# Design review: a minibinder against a lasso peptide biosynthesis B2 protein

Target, the lasso peptide biosynthesis B2 protein from Sphingomicrobium (possibly one domain of it): MRRPPFSVYLEACMALAMARMALLARPSKTHFSASVGGAPASEEQVALIHRTLTAASRRLPFRTLCYEQALAARTMLARRRLSSRLHFGTGKTDGDLTAHVWLTSGERIVVGADEAARHIELARSPEPEA

Starting binder, 94 residues: MKELSEKQFEQLKKLAKSIGENPGKSPEYFNNYFILYGIFEIIIDSLTEEDIREIRELNPDKPLINDPSDFWDNVYYWVKIVVEYIKKKKAKKQ

Computed backbone of the complex, before any changes:
């Protein structure tokens, strides 16, 4: 499926906006780095979520951060009872220190795959429950 | 607790230092800050209550780890304190 259903696209837009608001508000009871339990997402589910978040991020009036995209993906996976795990790392781009986050479901990277290949992982969220 | 390699410890300290020296002017700064916060949250959640108590006892003049008024301004110091504690505990285990 090249183009996501409109309802999934709207979900992704809302998830990205909510992730930005949560990060900016920094609520004391929110665990920004928590894992979510559930079944590992299938290849088709990963592709849908990744494709949909990519399309949605282009339509927002602000540049989305990789952490916001990872949190939005976590939300979309959680709503489908699918597992997720956050990974955090550092690397260098043109000699400058960079930091990135990527999200997995099972063994599949849902968002942030290019960054994962170029970064040293420093931390990952706890193993999600099945 | 996942054990960090020496290279991982150095990278984490560099990230924390970069954030402390170049406060808040760009989306990249905020991205890096939130990532450091996420890493720190994972590290703290992996420590036992005894570890937390010992860290506080060894650092009585530092802000409490879960004090929101002090956390955002002091994340560099919290990362340094906790990273050094983990390194010392790893060395004693070996």
């Amino acid at each position: 499926m090249r183009r996501p259903p409109f309802s999934v696209y709207l979900e992704a837009c809302m998830a990205l906006a909510m992730a930005r608001m949560a990060l900016l508000a920094r609520p004391s009871k929110t665990h920004f780095s928590a894992s979510v339990g559930g079944a590992p997402a299938s290849e088709e589910q990963v592709a849908l979520i990744h494709r949909t978040l990519t399309a949605a991020s282009r339509r927002l009036p602000f540049r989305t951060l990789c952490y916001e995209q990872a949190l939005a993906a976590r939300t979309m996976l959680a709503r489908r009872r699918l597992s997720s795990r956050l990974h955090f790392g550092t690397g260098k781009t043109d000699g400058d220190l960079t930091a990135h986050v990527w999200l997995t479901s099972g063994e599949r990277i849902v968002v942030g795959a290019d960054e994962a290949a170029r970064h040293i992982e420093l931390a990952r969220s706890p193993e999600p429950e099945a | 607790m996942k054990e960090l390699s020496e290279k991982q410890f150095e990278q984490l300290k560099k990230l924390a230092k970069s954030i402390g020296e170049n406060p808040g002017k760009s989306p990249e700064y905020f991205n890096n800050y939130f990532i450091l916060y996420g890493i720190f949250e994972i590290i703290i959640d992996s420590l036992t209550e005894e570890d937390i108590r010992e860290i506080r006892e060894l650092n009585p003049d530092k802000p409490l780890i879960n004090d929101p008024s002090d956390f955002w301004d002091n994340v560099y110091y919290w990362v340094k304190i906790v990273v050094e504690y983990i390194k010392k505990k790893k060395a004693k285990k070996q």

The binder meets the site mainly through two helices. Helix 1 runs along target Thr90, Leu97, Ala99 and Ile120 to Leu122. On helix 2, binder Ile35, Ile39 and Ile42 gather around target Phe88, binder Phe34 rests against target Leu23 and Tyr67, and binder Gly38 and Glu41 hydrogen-bond to the target loop containing Ser33.

All structures and binding outcomes here are computed predictions, with no experimental measurements behind them. Each variant carries substitutions in the binder and is compared with the parent sequence, the best design at that point.

1. The Q11R variant is predicted to bind the target about as well as the parent sequence. On helix 1, Gln11 hydrogen-bonds to target Thr90. Arginine keeps that bond, adds one to the same residue's backbone and packs against target Leu122. However, binder Lys14 now lies near target Lys92, and their like charges may offset the gain. Gln11 stays.

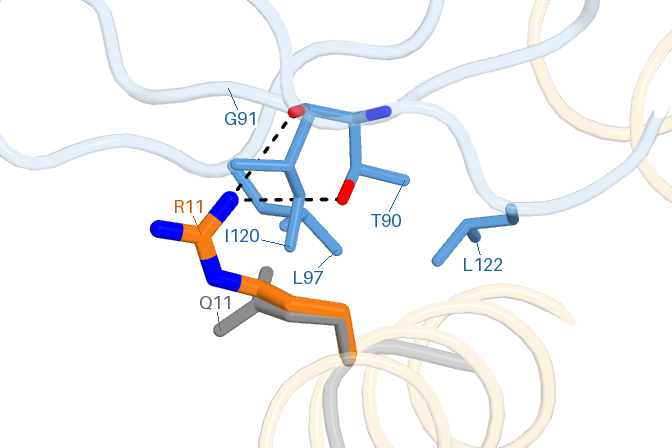
Q11R near target Thr90, Ile120 and Leu122, with the old side chain gray, the new one orange and target residues blue. Here and below, any dashes link polar atoms that lie close in one sampled model; the description keeps to bonds found in a majority of the models.

2. For the E28D and I39L variant, predicted affinity declines. Both positions lie on helix 2, where residue 28 has little target contact in either form. Leu39 keeps isoleucine's partners, target Phe88, Leu122 and Ala123, but binder Ile35 loses target Phe88 and binder Ile42 loses target Ser125. Disturbed packing is a plausible cause, though this pair does not isolate it. Neither substitution is kept.

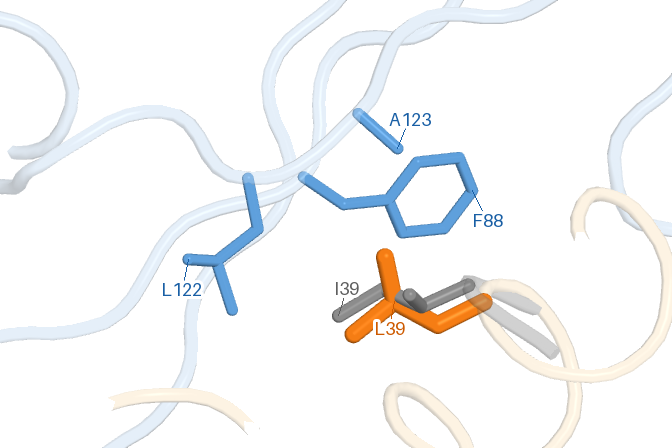
I39L beside target Phe88, Leu122 and Ala123.

3. The I35Y variant shows greatly reduced binding in the prediction and is dropped. Ile35 sits centrally on helix 2, against target Phe88, Ala99 and His100. With tyrosine, the binder cannot be placed reliably, so the new contacts are unknown. The ring may be too large for this space.

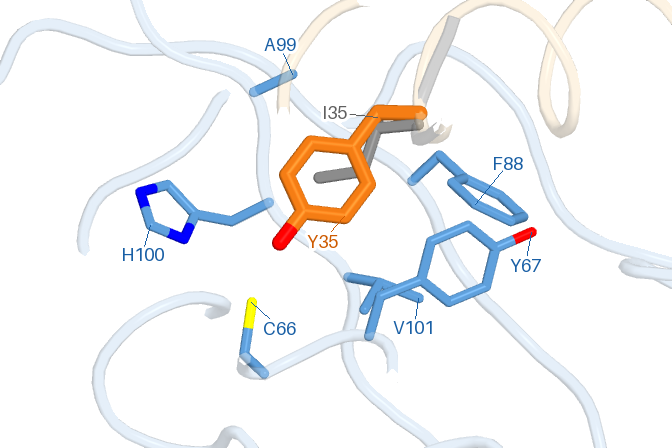
I35Y among target Tyr67, Phe88, Ala99 and His100.

4. The binder with Y37R is expected to bind more avidly than the parent sequence. Tyr37, on helix 2, has no consistent target contact, whereas arginine lies against target Phe32. Binder Phe34 also gains target Leu24. Arginine's long chain and flat, charged tip suit aromatic rings, which may explain the benefit. Y37R is carried forward.

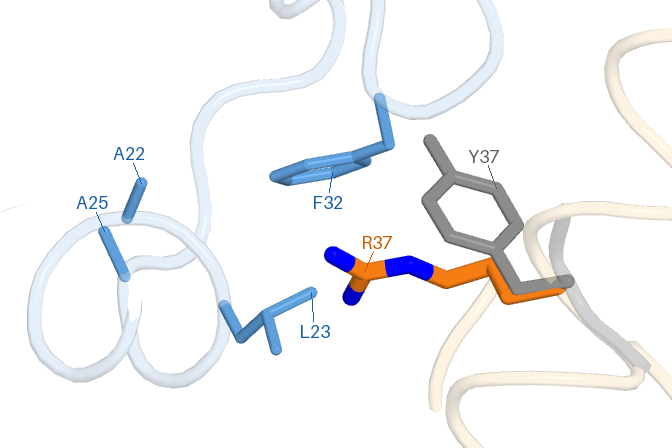
Y37R beside target Leu23 and Phe32.

5. The modelled grip of the I39L variant loosens sharply. Now tested alone, leucine again touches target Phe88, Leu122 and Ala123, and again binder Ile35 and Ile42 lose target Phe88 and Ser125, respectively. Moving the side chain's branch point appears to unsettle its neighbors, even at constant size. Ile39 stays.

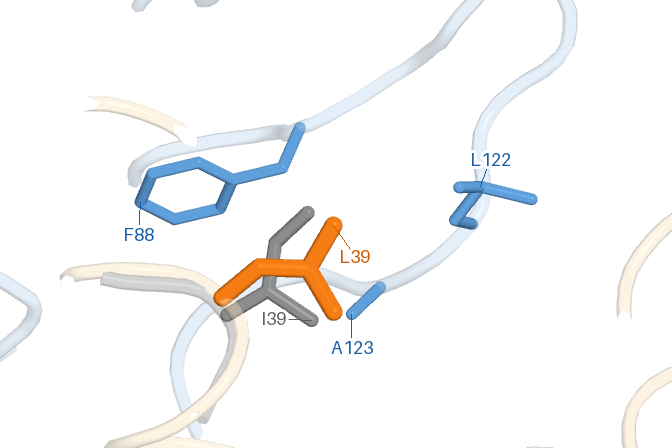
I39L with target Phe88, Leu122 and Ala123.

6. Bearing the I35F substitution, the binder is predicted to bind far less strongly. Isoleucine's fit against target Phe88, Ala99 and His100 gives way to an uncertain binding arrangement. Since phenylalanine fares like tyrosine, the ring's bulk or shape is a likelier problem than the hydroxyl. Ile35 stays.

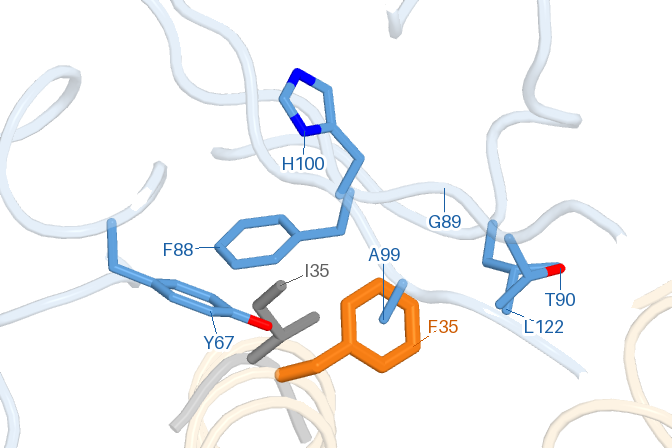
I35F among target Tyr67, Phe88, Ala99 and His100.

7. The G38A variant is computed to bind the target worse. The backbone of Gly38, on helix 2, hydrogen-bonds to target Ser33. Alanine trades this for packing against target Tyr67 and Phe88, while binder Glu41 loses its contact with target His31 and its bonds to the backbone of target Phe32 and Ser33. Even a methyl group seems to displace this loop. Gly38 stays.

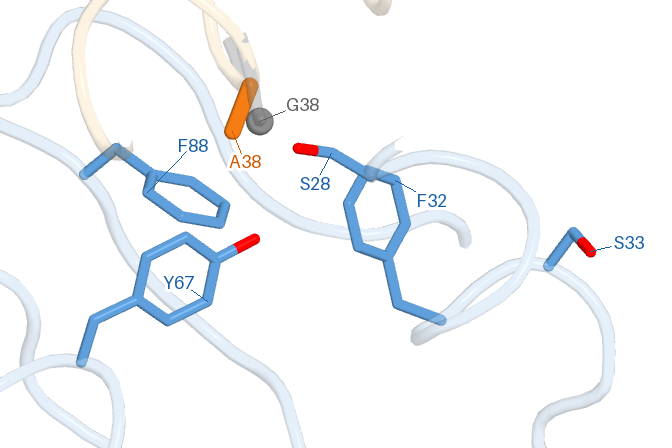
G38A near target Phe32, Ser33, Tyr67 and Phe88.

8. For the N31Y variant, predicted affinity falls steeply. Asn31, early in helix 2, bonds to the backbone of target Ala99. Tyrosine instead contacts target Leu65 and Tyr67 and hydrogen-bonds to target Glu68. Despite further new contacts elsewhere, binder Phe34 loses target Leu24 and Leu65, and binder Gly38 loses target Ser33. The ring probably fits only by shifting the helix. Asn31 stays.

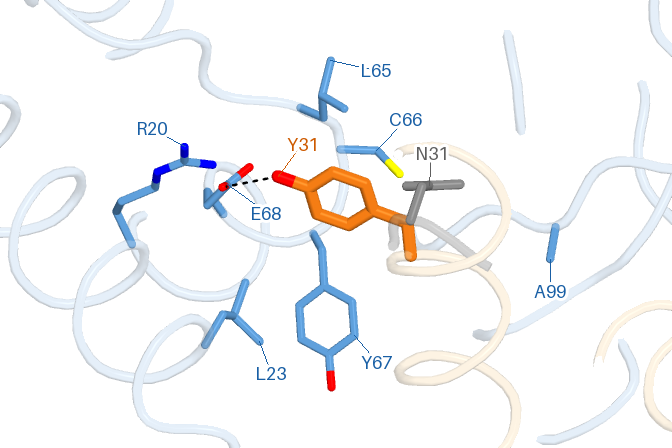
N31Y near target Leu65, Tyr67, Glu68 and Ala99.

9. The K7R and E41W variant shows essentially unchanged predicted binding. On helix 1, Arg7 meets target Ile120 as lysine does. Trp41 gives up glutamate's hydrogen bonds to target Phe32 and Ser33 and only grazes that loop. New interactions, including a salt bridge from binder Asp45 to target Lys29, may compensate. Neither substitution is kept.

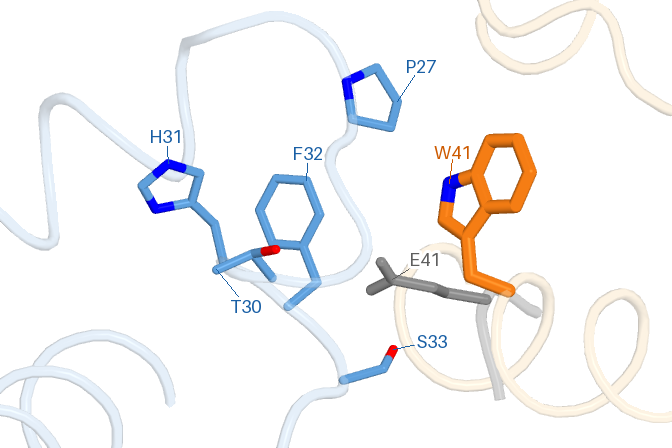
E41W beside target Pro27, His31, Phe32 and Ser33.

10. The binder with L4E and N31K is expected to bind less avidly than the parent sequence. In the binder's opening loop, Glu4 loses leucine's faint contact with target Leu122. Lys31 keeps the bond to target Ala99 and reaches target Cys66, but binder Phe34 loses target Leu24 and Leu65. That loss echoes N31Y and suggests crowding, although either substitution could be responsible. Both are dropped.

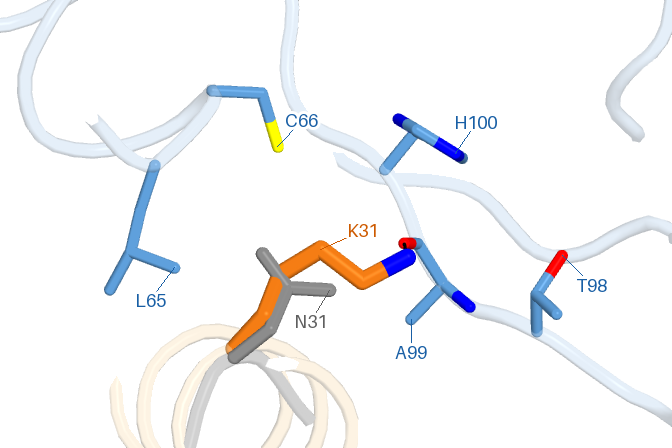
N31K near target Leu65, Cys66 and Ala99.

11. The predicted grip of the L15V and N31I variant loosens greatly. Leu15, on helix 1, lies against target Thr90, Leu97 and Ala99, while binder Asn31 bonds to the target backbone. Valine has less reach, and isoleucine's side chain cannot hydrogen-bond. No dependable pose emerges to show which matters more, and neither is kept.

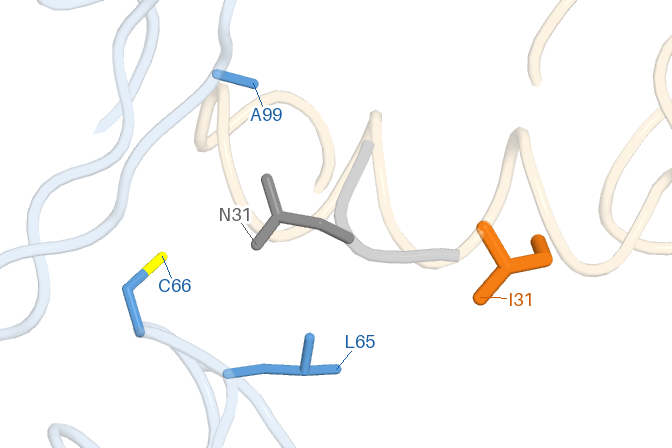
N31I near target Leu65, Cys66 and Ala99, with the variant laid onto the parent's pose.

12. Bearing Q11K and I35L, the binder is modelled to bind far less strongly. The original residues contact target Thr90 and Leu122 from position 11, and target Phe88, Ala99 and His100 from position 35. The variant's placement is too uncertain for comparison. The earlier tolerance of arginine at 11 casts suspicion on Leu35, without proving it responsible. Both are dropped.

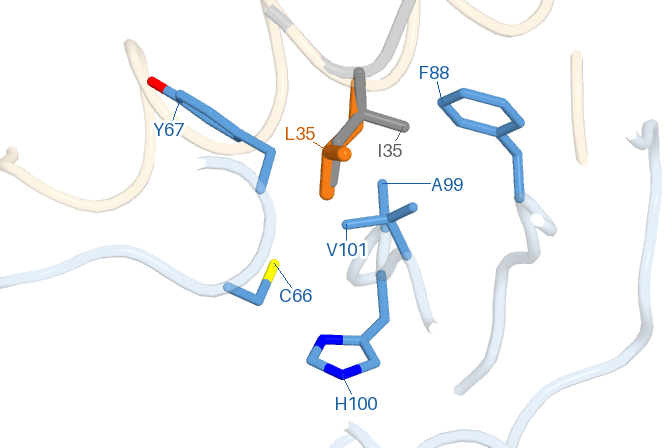
I35L among target Phe88, Ala99, His100 and Val101.

13. The L15V variant is predicted to bind the target much worse. Valine holds none of leucine's contacts with target Thr90, Leu97 and Ala99. Losses spread along both helices, including binder Lys7 from target Ile120 and binder Gly38 from target Ser33. Leucine's extra length appears to help seat the whole binder, so this substitution could account for variant 11 by itself. Leu15 stays.

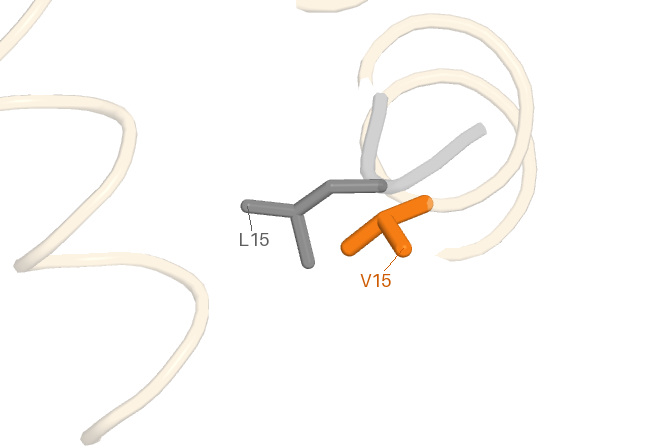
L15V with the parent binder laid onto the variant's pose, where no target residue is near enough to draw.

14. For the Q8D variant, computed affinity declines. Gln8, on helix 1, bonds to the backbone of target Glu121 and touches target Leu122. Aspartate keeps only the packing, probably because it is shorter and cannot donate a hydrogen bond. Binder Lys2 picks up a bond to that backbone, but binder Lys7 loses target Ile120. Gln8 stays.

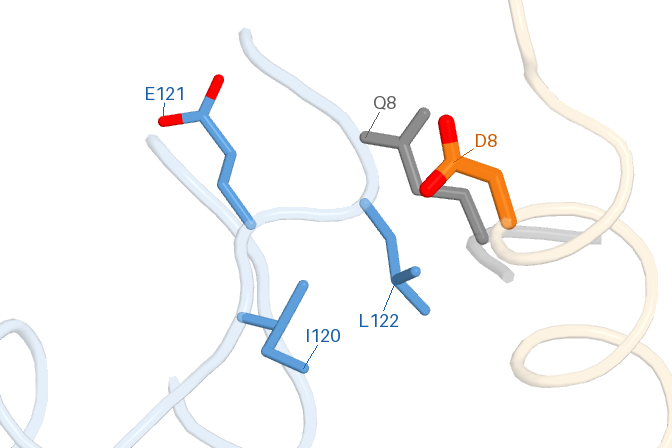
Q8D beside target Ile120, Glu121 and Leu122.

15. The K2I and F71V variant shows improved binding in the prediction. Lys2, in the binder's opening loop, only brushes target Glu121 to Arg124, and isoleucine makes no lasting contact. Position 71, on helix 4, has no regular target partner before or after. The contacts do not explain the gain, and neither substitution can be credited alone. Both are carried forward.

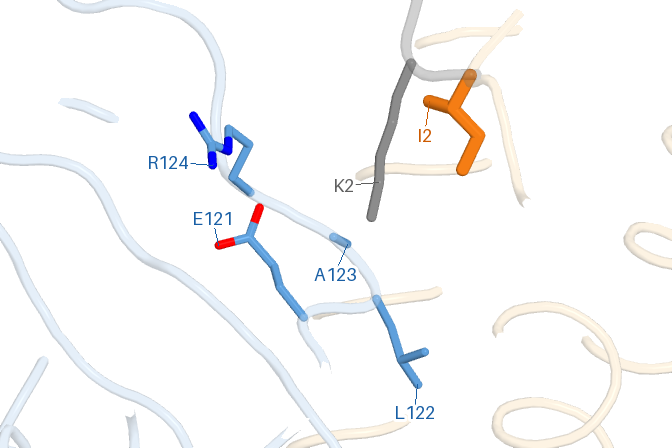
K2I near target Glu121, Leu122, Ala123 and Arg124.

16. The binder with G38A and S69D is expected to bind less avidly than the parent sequence. Asp69, on helix 4, forms a new salt bridge with target Arg26. Ala38 again exchanges the bond to target Ser33 for contact with target Phe88, while binder Asn31 and Arg37 lose their bonds to target Ala99 and Leu23, respectively. Given variant 7, alanine is the likelier cause. Neither is kept.

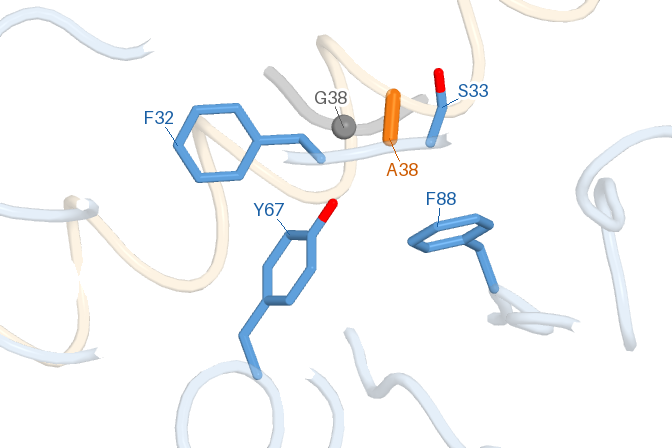
G38A with target Phe32, Ser33, Tyr67 and Phe88.

17. The modelled grip of the P27E variant neither tightens nor loosens appreciably. Pro27, near the start of helix 2, has no stable target contact, while glutamate forms a salt bridge with target Arg63. A peripheral charge pair may gain little over its interactions with water. Pro27 stays.

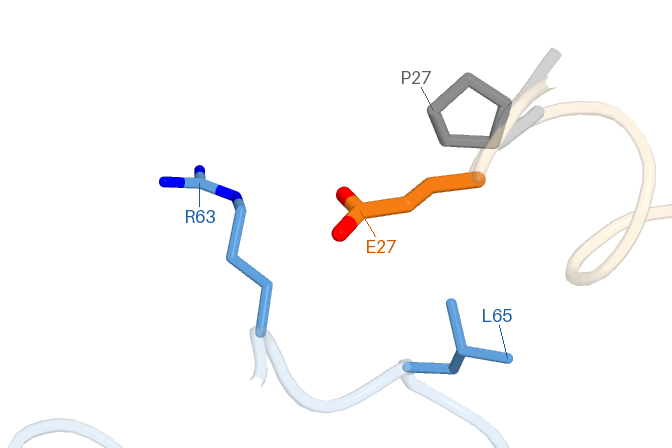
P27E beside target Arg63 and Leu65.

18. Bearing K14E and F34D, the binder is predicted to bind less strongly. Glu14, on helix 1, replaces a glancing contact with target Leu97 by a salt bridge to target Lys92. Asp34 keeps target Leu23 and Tyr67 but loses target Leu65. It also pairs with target Arg26, which parts from binder Trp72 and Asp73. A charge probably suits this hydrophobic patch poorly, though the substitutions are not separated. Both are dropped.

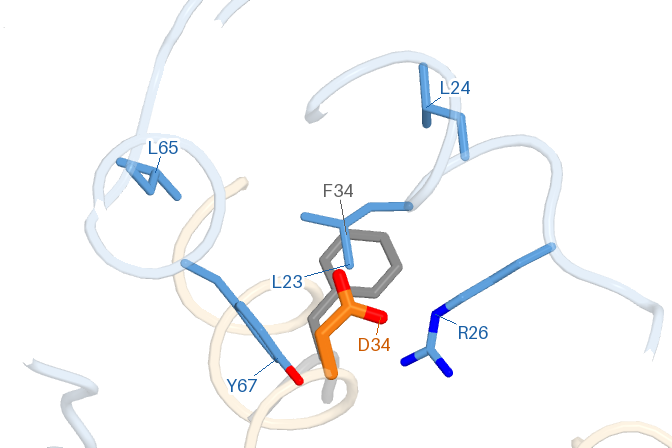
F34D among target Leu23, Arg26, Leu65 and Tyr67.

19. The Q11R and G38A variant is computed to bind the target worse. Arg11 bonds to the backbone of target Thr90 and shifts its packing from target Leu122 to Ile120. Ala38 meets target Phe88, and the bonds to target Ser33, Ala99 and Leu23 lost in variant 16 disappear here too, again implicating alanine. Neither is kept.

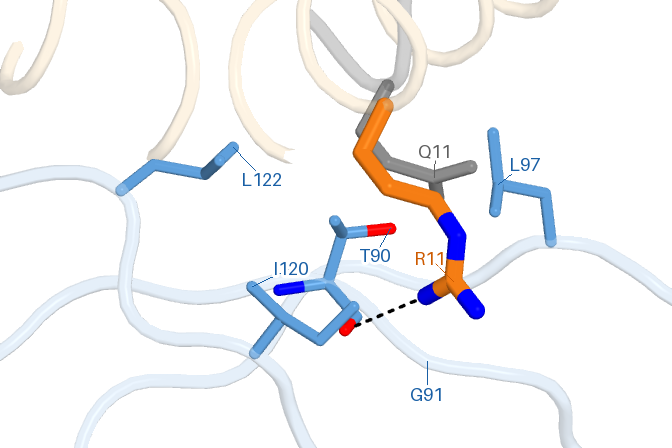
Q11R beside target Thr90, Ile120 and Leu122.

The best design overall is variant 15, which carries K2I, Y37R and F71V and is predicted to bind better than the starting binder, with a confidently modelled interface.

Final sequence: MIELSEKQFEQLKKLAKSIGENPGKSPEYFNNYFILRGIFEIIIDSLTEEDIREIRELNPDKPLINDPSDVWDNVYYWVKIVVEYIKKKKAKKQ

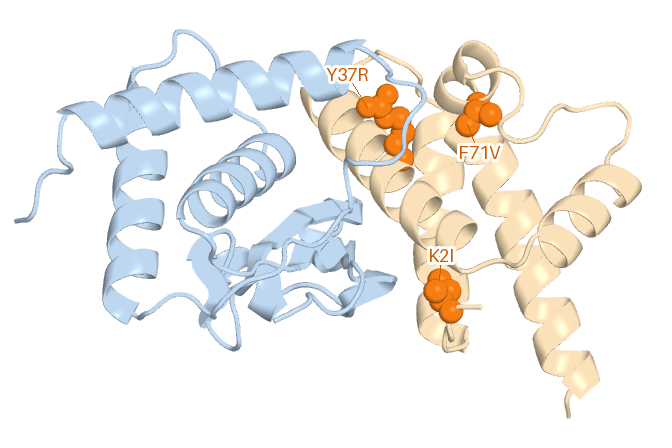
The final complex, with the target pale blue, the binder pale orange and the side chains that differ from the start as orange spheres.

Against this target, the predictions favor a closely fitted aliphatic core: binder Leu15 reaching target Leu97 and Ala99, and binder Ile35 and Ile39, with the untested Ile42, around target Phe88. They disfavor shortening residue 15 to valine, aromatic rings at 35 and even leucine at 39. Binder position 38 does better as glycine, which seems to leave room for the bond to target Ser33.

Around that core, they favor amides at binder positions 8 and 31 that bond to the target backbone, arginine at 37 against target Phe32, and probably a hydrophobic ring at 34. Aspartate at 8 and bulky replacements at 31 are best avoided. Binder Ile2 and Val71 are favored as a pair for unexplained reasons, while positions 7, 11, 27 and 41 tolerate some change. Added salt bridges bring no net predicted gain in these variants, so preserving the core packing and backbone hydrogen bonds comes first.